# Fitting a nanobody to a strand surface of PaaI

How does a binder grip a surface where oily side chains lie beside charged ones? This site on the bacterial acyl-coenzyme A thioesterase PaaI presents valine, leucine and phenylalanine on its strands, with arginines in an adjoining loop. Covering nonpolar groups is generally favorable, while taking water away from a charge has a cost.

Target sequence: MKDPFMAHLGFAVLHLAPGEAVVAGEVGEAHLNLHGTAHGGFLYALADSAFALASNSRGPAVALSCRMDYFRPLALGARVEARAKEVNLSRRTATYEVEVVAEGKKVALFIGTVFRLGGEAA

Starting nanobody: EVQLVESGGGLVQTGGSLRLSCTASGSLSSLFFTGWYRQVPGTQYELVAGIINGYLIIYEDSVKGRFTISRDNAKNTLYLQMNSLKPEDTGMYYCAGIRRPDLKDSWGQGTQVTVSS

Folding the sequences together gives this model.
């Protein structure tokens, strides 16, 4: 369930159900940007992990597009969760909204769309 | 809409090999996705192998190391080389392609692969 990249970053899967996933992480020293706050790439990886789990819970899928908006910085030691939910499910695509939350506040929002690898003969 | 025609299926013993071919009426290189699916009666379709955006190759876990997907753009043909075949590989194999993810799939008629024990 957890790929090598998630393991490397110390992510934990808190919840997984069809079309839903919650992944948790903690901001460590290796995850900081030059300003001493959580690197945007670390938070992106957290959101992407939840997105991948939620989307692949419906069968194999690969990412088509992903976008993330960042709202708040996070300090060293902050505990953070990415909460993915399915907002659209079609034959070949599905779209997920992933809220990134720390200390009860939304710190980022991720939107991702996958190409679904399952198929149906016409 | 691109038209796809599969060939190369047949009866083979466990451990044997087959090469499936899929020819297209339009350019395969213009398709976002091309791939092979299989179905055993009473089951859902299973992706066997696919090529996304011309370069990303994906295999279903049970065929990794045994099957190889490839494409010959000059012949406008998608291939599936199947080695070390097992009875579990038995099924109808379909070639599928999508020009863009928001458009309908194009599928061939299927070619039967039967692996005897």
């Amino acid at each position: 369930m957890k790929d090598p990249f998630m393991a490397h970053l110390g992510f934990a899967v808190l919840h997984l159900a069809p079309g839903e996933a919650v992944v948790a992480g903690e901001v460590g020293e290796a995850h900081l940007n030059l300003h001493g706050t959580a690197h945007g790439g670390f938070l992106y990886a957290l959101a992407d992990s939840a997105f991948a789990l939620a989307s692949n819970s419906r069968g194999p899928a690969v990412a088509l597009s992903c976008r993330m908006d960042y709202f708040r910085p996070l300090a060293l030691g902050a505990r953070v969760e990415a909460r993915a939910k399915e907002v659209n499910l079609s034959r070949r695509t599905a779209t997920y909204e992933v809220e990134v939350v720390a200390e009860g506040k939304k710190v980022a929002l991720f939107i991702g769309t996958v190409f679904r690898l399952g198929g149906e003969a016409a | 809409e691109v038209q796809l025609v599969e060939s190369g299926g047949g009866l083979v013993q466990t451990g044997g090999s087959l090469r499936l071919s899929c020819t297209a009426s339009g350019s395969l290189s213009s398709l976002f996705f091309t791939g092979w699916y299989r179905q055993v009666p009473g089951t859902q379709y299973e992706l066997v192998a696919g090529i996304i955006n011309g370069y990303l190759i994906i295999y279903e876990d049970s065929v990794k190391g045994r099957f190889t997907i490839s494409r010959d753009n000059a012949k406008n043909t998608l291939y599936l080389q199947m080695n070390s075949l097992k009875p579990e590989d038995t099924g109808m194999y379909y070639c599928a392609g999508i020009r863009r993810p928001d458009l309908k799939d194009s599928w061939g008629q299927g070619t039967q692969v039967t692996v005897s024990s």

All structures and outcomes here come from computational prediction, and none has been confirmed by experiment. Numbering runs sequentially along each chain, without an antibody scheme. Every mutation is in the nanobody, whose binding loops are CDR1, CDR2 and CDR3. Each round is compared with the parent, the best design so far, which changes only where stated.

## Round 1

Q: What follows from I52->P in CDR2, with I98->L and P101->F in CDR3?

A: Predicted binding is much weaker. In the parent, I98 rests against target R92 and F115, while I52 and P101 only graze the site. The variant cannot be placed reliably, so its contacts are unknown. Removing one proline and adding another may disturb both loops.

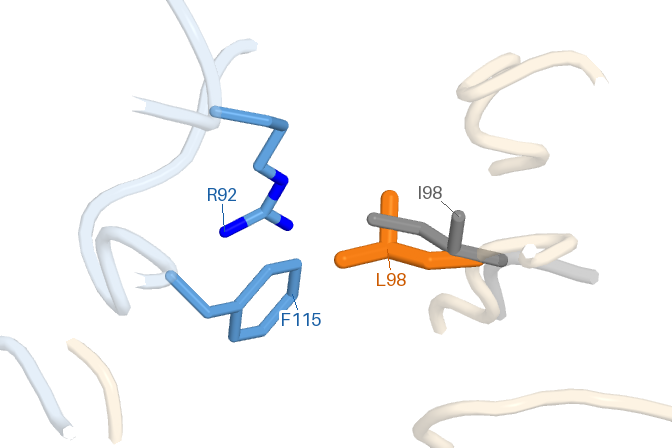
I98->L is overlaid on the parent's pose near target R92 and F115, with the old side chain gray, the new one orange and target residues blue. In every panel, a dashed line is a polar contact in that particular model; only those that persist from model to model count as bonds in the text.

## Round 2

Q: How do F32->W in CDR1 and I58->Y in CDR2 affect the complex?

A: They are predicted to destabilize it greatly. The parent's F32 lies on target L64 and F115, and I58 skims target V62 and L117. Both replacements add bulk, but with no dependable pose, contacts cannot explain the loss.

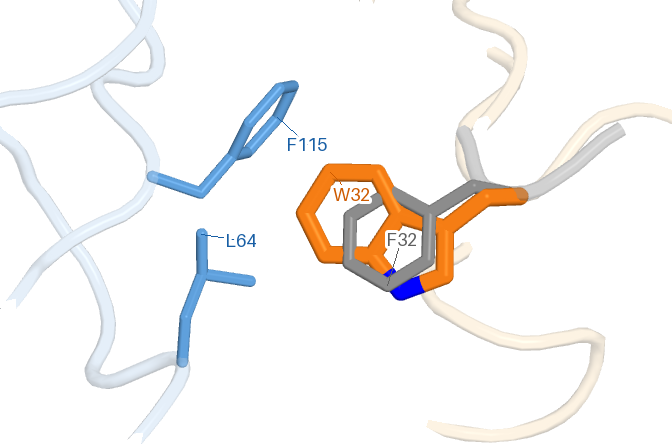
F32->W is superimposed on the parent's pose beside target L64 and F115.

## Round 3

Q: What comes of I58->L in CDR2 and P101->W in CDR3?

A: The predicted effect is negative. Both original residues touch the target lightly, P101 near target L64, R92, T93 and F115. The variant's placement is uncertain. Tryptophan may be hard to fit there, though its effect cannot be separated from the leucine's.

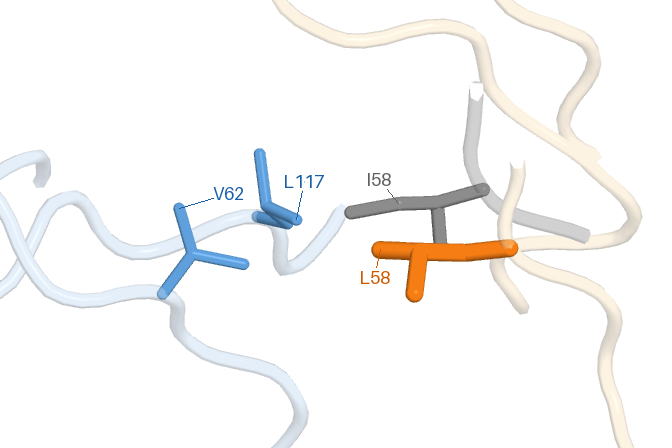
I58->L appears with target V62 and L117.

## Round 4

Q: How does the design fare with I58->Y in CDR2, plus I98->V and R99->K in CDR3?

A: Predicted binding is stronger, and this variant becomes the parent. Where I58 made only glancing contact, Y58 lies against target P60 and L117. The smaller V98 still meets target R92 and F115, and position 99 has no lasting contact before or after.

Binder F33 and I52 also gain contact with target L117, while framework Y45 leaves target G119. Fuller burial of that leucine plausibly helps, although no single mutation can take the credit.

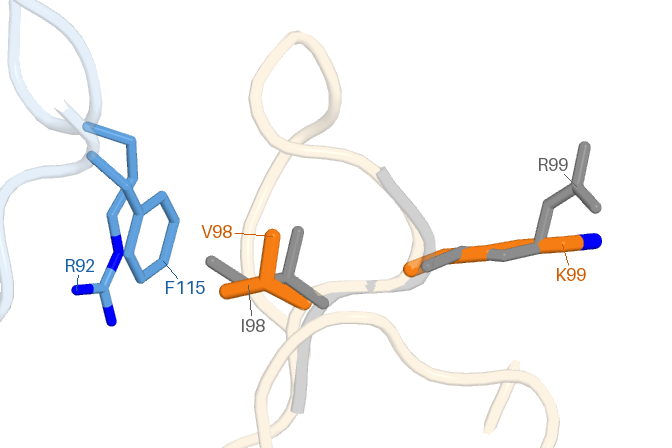
I98->V and R99->K are shown with target R92 and F115.

## Round 5

Q: What happens with F32->D in CDR1 and V98->M, P101->I and K104->R in CDR3?

A: A large predicted loss follows. The parent's F32 and P101 cover target L64 and F115, V98 meets target R92 and F115, and K104 brushes target R91. No reliable pose emerges. Putting charged aspartate against a nonpolar patch is one likely cost.

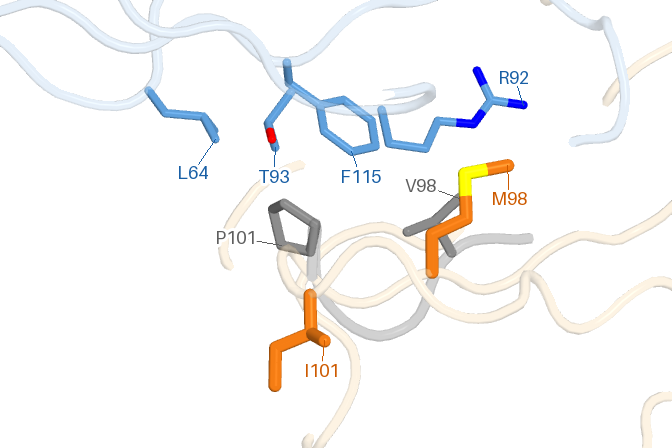
V98->M and P101->I are drawn with target L64, R92, T93 and F115.

## Round 6

Q: What do F32->W and F33->Y in CDR1 do alongside I52->V in CDR2?

A: They are predicted to improve binding, and all carry forward. W32 keeps the contacts with target L64 and F115, and Y33 those with target F115 and L117. V52 holds target L117 and adds V62. In CDR3, L103 settles on target F115 as P101 withdraws from target L64 and F115.

The rings and shorter valine may fit this patch better together. Both mutations from round 2 are now in the parent, so their effect seems to depend on their neighbors.

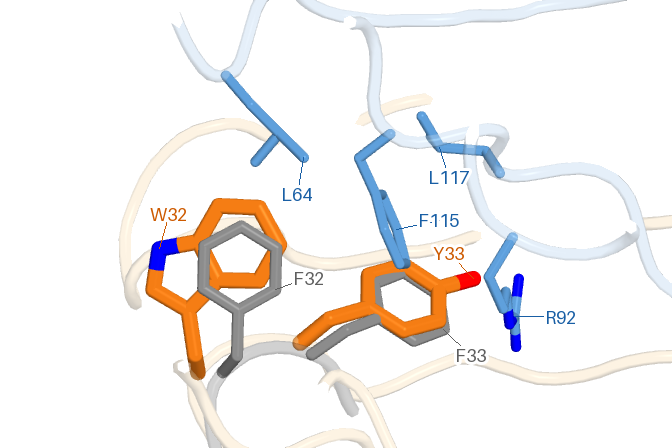
F33->Y and F32->W appear beside target L64, R92, F115 and L117.

## Round 7

Q: What is the effect of Y33->Q in CDR1 with L56->I in CDR2?

A: The pair is predicted to impair binding severely. The parent's Y33 covers target F115 and L117, whereas L56 hardly reaches target V62. The new pose is unresolved, but trading a ring for a flexible polar amide is the more likely cause.

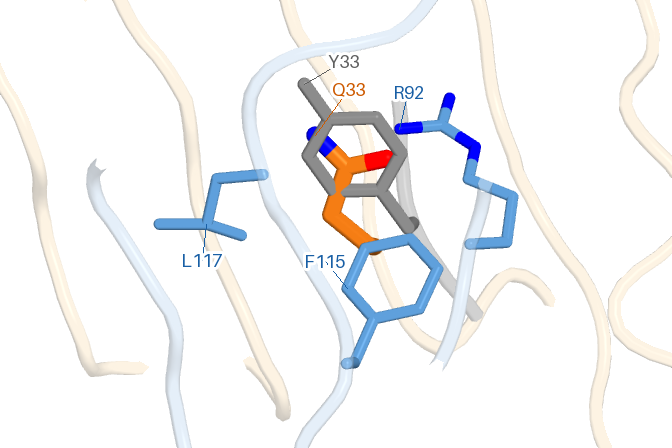
Y33->Q is shown near target R92, F115 and L117.

## Round 8

Q: How does the complex respond to Y58->R in CDR2 and A96->Y, R100->K and D105->I in CDR3?

A: Predicted binding is far weaker. The parent's Y58 rests on target P60 and L117, and D105 forms salt bridges with target R91 and R92. Binder A96 and R100 make only marginal contact. The variant has no trustworthy pose. Isoleucine cannot pair with arginine's charge, which may account for part of the loss.

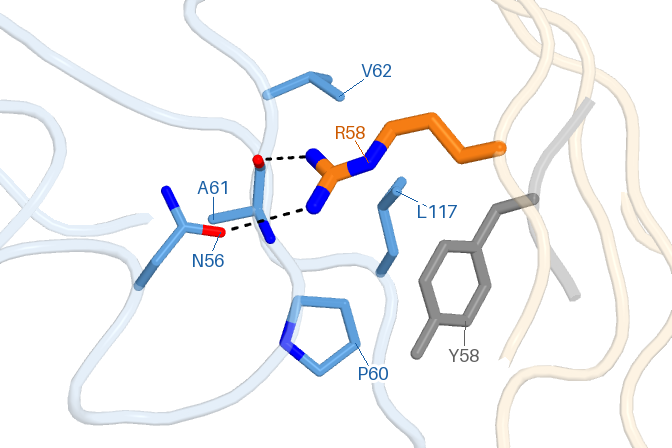
Y58->R is drawn among target N56, P60, A61, V62 and L117.

## Round 9

Q: What results from V52->D and L56->G in CDR2, with V98->I and L103->I in CDR3?

A: The predicted effect is strongly negative. In the parent, V52 contacts target V62 and L117, L56 grazes target V62, and V98 and L103 both meet target F115. New contacts cannot be assigned. Aspartate beside nonpolar residues is a plausible liability, and glycine may loosen CDR2.

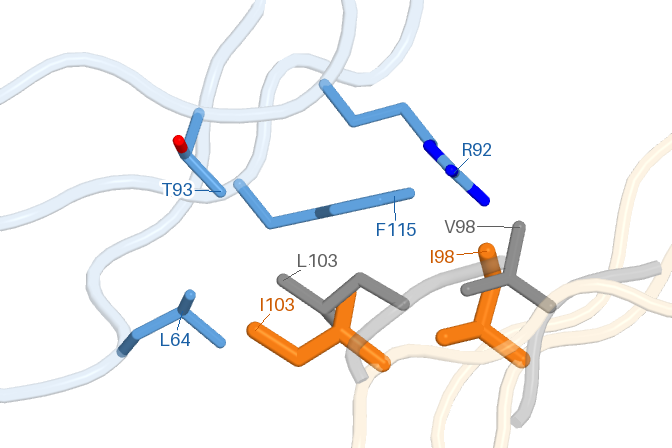
L103->I and V98->I appear with target L64, R92, T93 and F115.

## Round 10

Q: Where do L56->I in CDR2 and V98->A and D105->T in CDR3 lead?

A: They bring a large predicted loss, with no well-defined pose. Binder L56 is peripheral, but alanine offers less surface than V98 to target F115, and neutral threonine cannot replace the salt bridges from D105 to target R91 and R92. Either change could contribute.

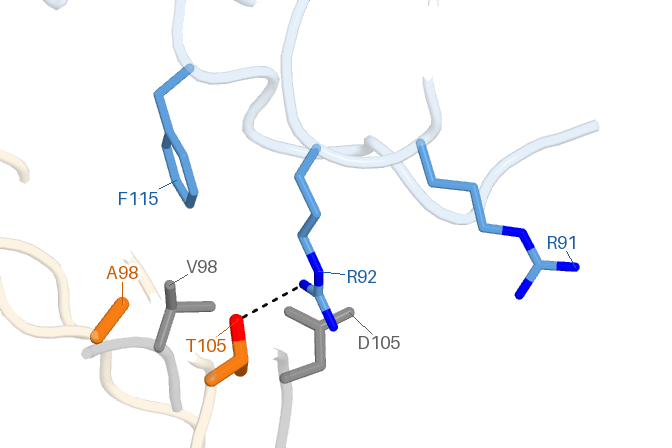
D105->T and V98->A are shown beside target R91, R92 and F115.

## Round 11

Q: What happens when Y58->G in CDR2 joins R100->K, L103->N and D105->H in CDR3?

A: The set is predicted to destabilize the complex sharply. It removes the ring on target P60 and L117, the leucine on target F115 and the acid facing target R91 and R92. Binder R100 only skims target L64 beforehand. The variant's position is uncertain, and the costs may add up.

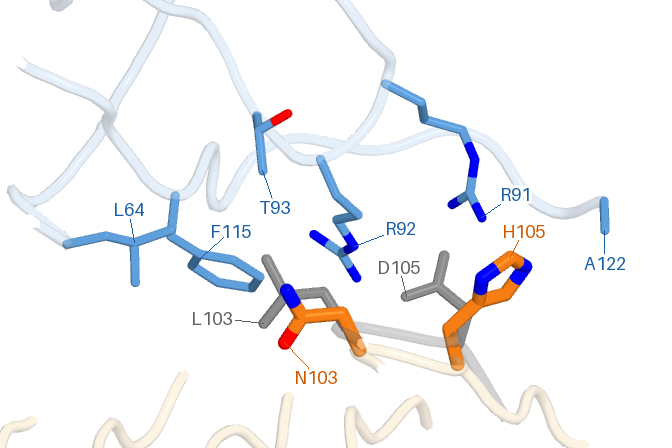
D105->H and L103->N are overlaid on the parent's pose with target L64, R91, R92, T93, F115 and A122.

## Round 12

Q: How does the design fare with V98->Y and L103->W, both in CDR3?

A: Predicted binding is much weaker. Y98 still touches target F115, but W103 lies on target L64 and T93 instead of F115, and binder V52 loses target L117. Two large rings may crowd a space that smaller aliphatic side chains fill comfortably.

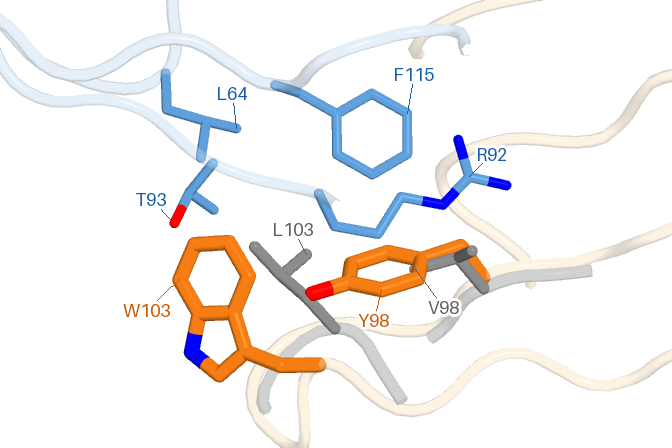
L103->W and V98->Y are drawn with target L64, R92, T93 and F115.

## Round 13

Q: What follows from V52->M and L56->P in CDR2, with D105->Y in CDR3?

A: They are predicted to impair binding. Y105 gives up the salt bridges, instead touching target F115 and G119 and hydrogen bonding to the backbone of target R116. M52 keeps target V62 but loses L117, and P56 has no lasting contact.

The nanobody shifts, so framework L47 reaches target P60 and framework Y37 loses its hydrogen bond to target R92. The new contacts apparently do not repay those surrendered.

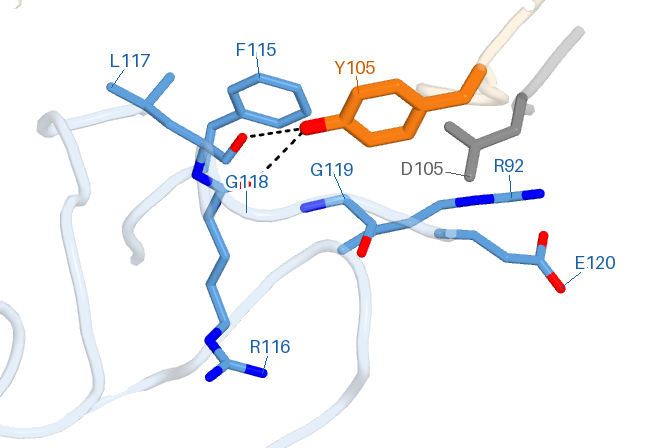
D105->Y appears with target R92, F115 and the stretch from R116 to E120.

## Round 14

Q: What do the adjacent CDR2 mutations G54->D and Y55->V do?

A: They yield a predicted gain and enter the parent. Neither position contacts the target steadily, before or after. Elsewhere, binder W32 adds target V62, and framework L47 adds target G118. An indirect adjustment of the fit is possible, but the contacts do not reveal its cause.

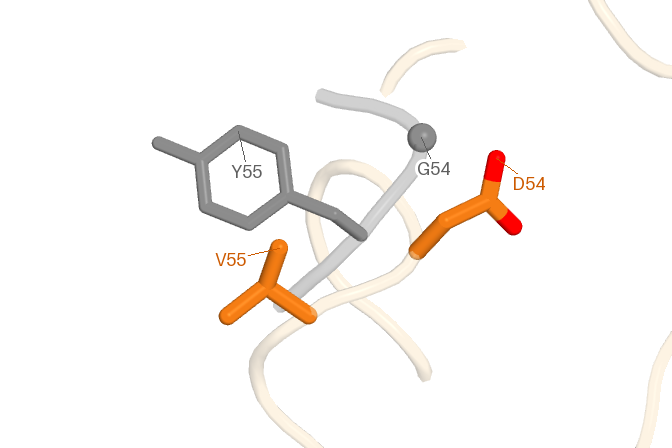
G54->D and Y55->V are shown with no target residue close enough to draw.

## Round 15

Q: What is the effect of Y33->F in CDR1 with L103->R in CDR3?

A: The predicted effect is negative. F33 retains the contacts with target F115 and L117, while R103 loses the leucine's hold on target F115 and finds no steady partner. That points to position 103, where a positive charge may also be unwelcome near the target's arginines.

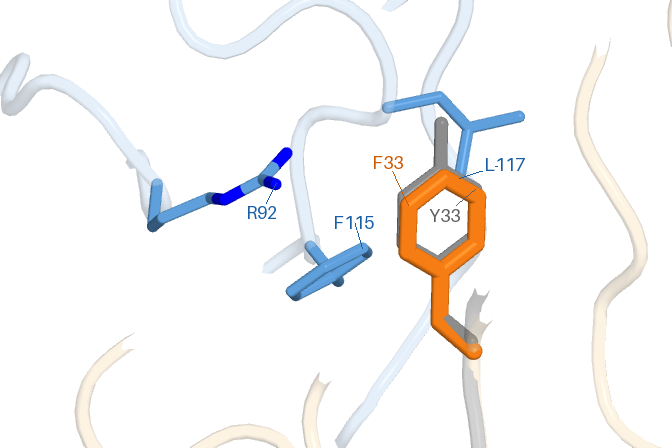
Y33->F is drawn beside target R92, F115 and L117.

## Round 16

Q: How do W32->F and Y33->L in CDR1, Y58->L in CDR2 and D105->Y in CDR3 combine?

A: The result is a large predicted loss, without a credible pose. Side chains shrink over target V62, L64 and F115 at position 32, over F115 and L117 at 33, and over P60 and L117 at 58. The acid paired with target R91 and R92 also disappears. Reduced coverage and lost charge pairing probably both matter.

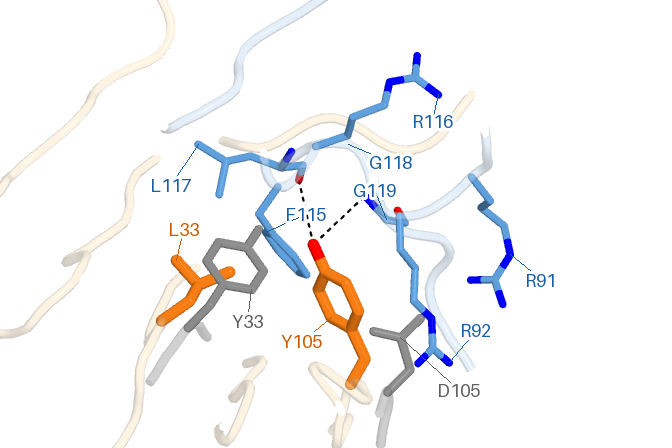
D105->Y and Y33->L appear with target R91, R92 and F115 through G119.

## Round 17

Q: What comes of L28->I and Y33->F in CDR1, N53->D in CDR2 and P101->E in CDR3?

A: They are predicted to stabilize the complex, and all are kept. F33 covers target F115 and L117 as tyrosine does, suggesting that the hydroxyl is dispensable. Positions 28, 53 and 101 have no persistent contact in either design, but binder R100 and L103 now press against target L64.

Replacing proline may let CDR3 settle differently, and added acids may suit a site bearing arginines. Neither idea is tested alone.

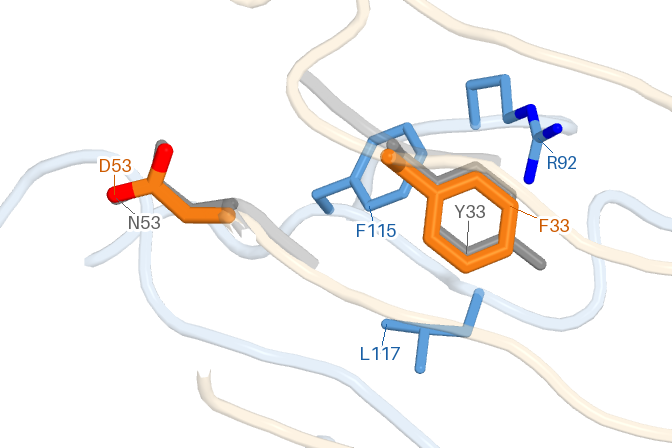
Y33->F and N53->D are shown with target R92, F115 and L117.

## Round 18

Q: How does the complex respond to F33->V in CDR1 and L56->Y in CDR2?

A: Predicted binding is far weaker. V33 still touches target F115 and L117, and Y56 turns a glancing contact with target V62 into a firmer one. Binder L103 gains target F115, while R100 loses target L64. These exchanges hardly explain so large a drop, though valine probably covers less of the patch than a ring.

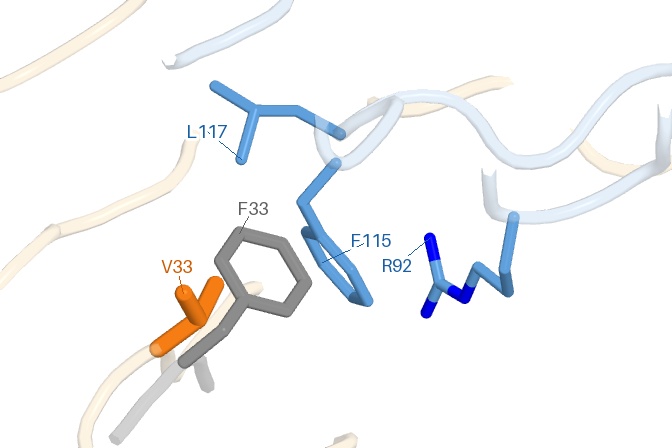
F33->V is drawn near target R92, F115 and L117.

## The best design

The round 17 design is the best overall, with predicted binding far stronger than at the start and a confidently modelled interface. It carries L28->I, F32->W, I52->V, N53->D, G54->D, Y55->V, I58->Y, I98->V, R99->K and P101->E, with position 33 back at phenylalanine.

Final sequence: EVQLVESGGGLVQTGGSLRLSCTASGSISSLWFTGWYRQVPGTQYELVAGIVDDVLIYYEDSVKGRFTISRDNAKNTLYLQMNSLKPEDTGMYYCAGVKREDLKDSWGQGTQVTVSS

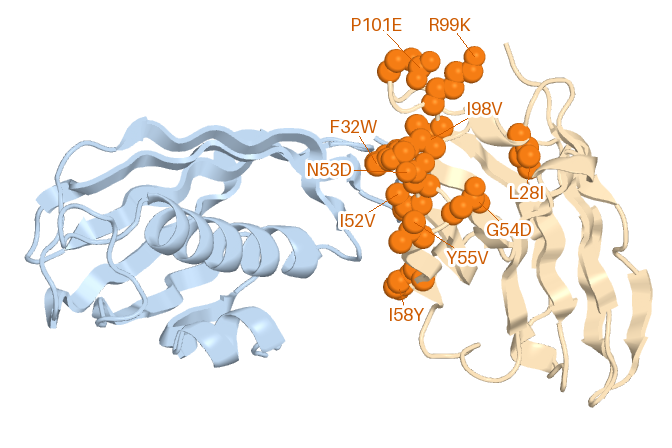
The whole final complex shows the target in pale blue and the binder in pale orange, with side chains that differ from the start as orange spheres.

## What this target wants

The predictions favor aromatic cover for the nonpolar patch: binder W32 over target V62, L64 and F115, phenylalanine or tyrosine at 33 over target F115 and L117, and Y58 against target P60 and L117. Around these rings they favor modest aliphatic side chains, with V52 on target L117, V98 on target F115 and L103 on target L64.

At the polar edge, they favor keeping binder D105 paired with target R91 and R92. In the final model, framework Y37 hydrogen bonds to target R92 and the L117 backbone, framework L47 covers target L117 and G118, and binder R100 hydrogen bonds to the backbone of target L64.

The predictions disfavor designs that lose the ring at 33 or the acid at 105, place charges at 32, 52, 58 or 103, or put large rings at both 98 and 103. Because every round combines mutations, these preferences are inferences from patterns across the variants.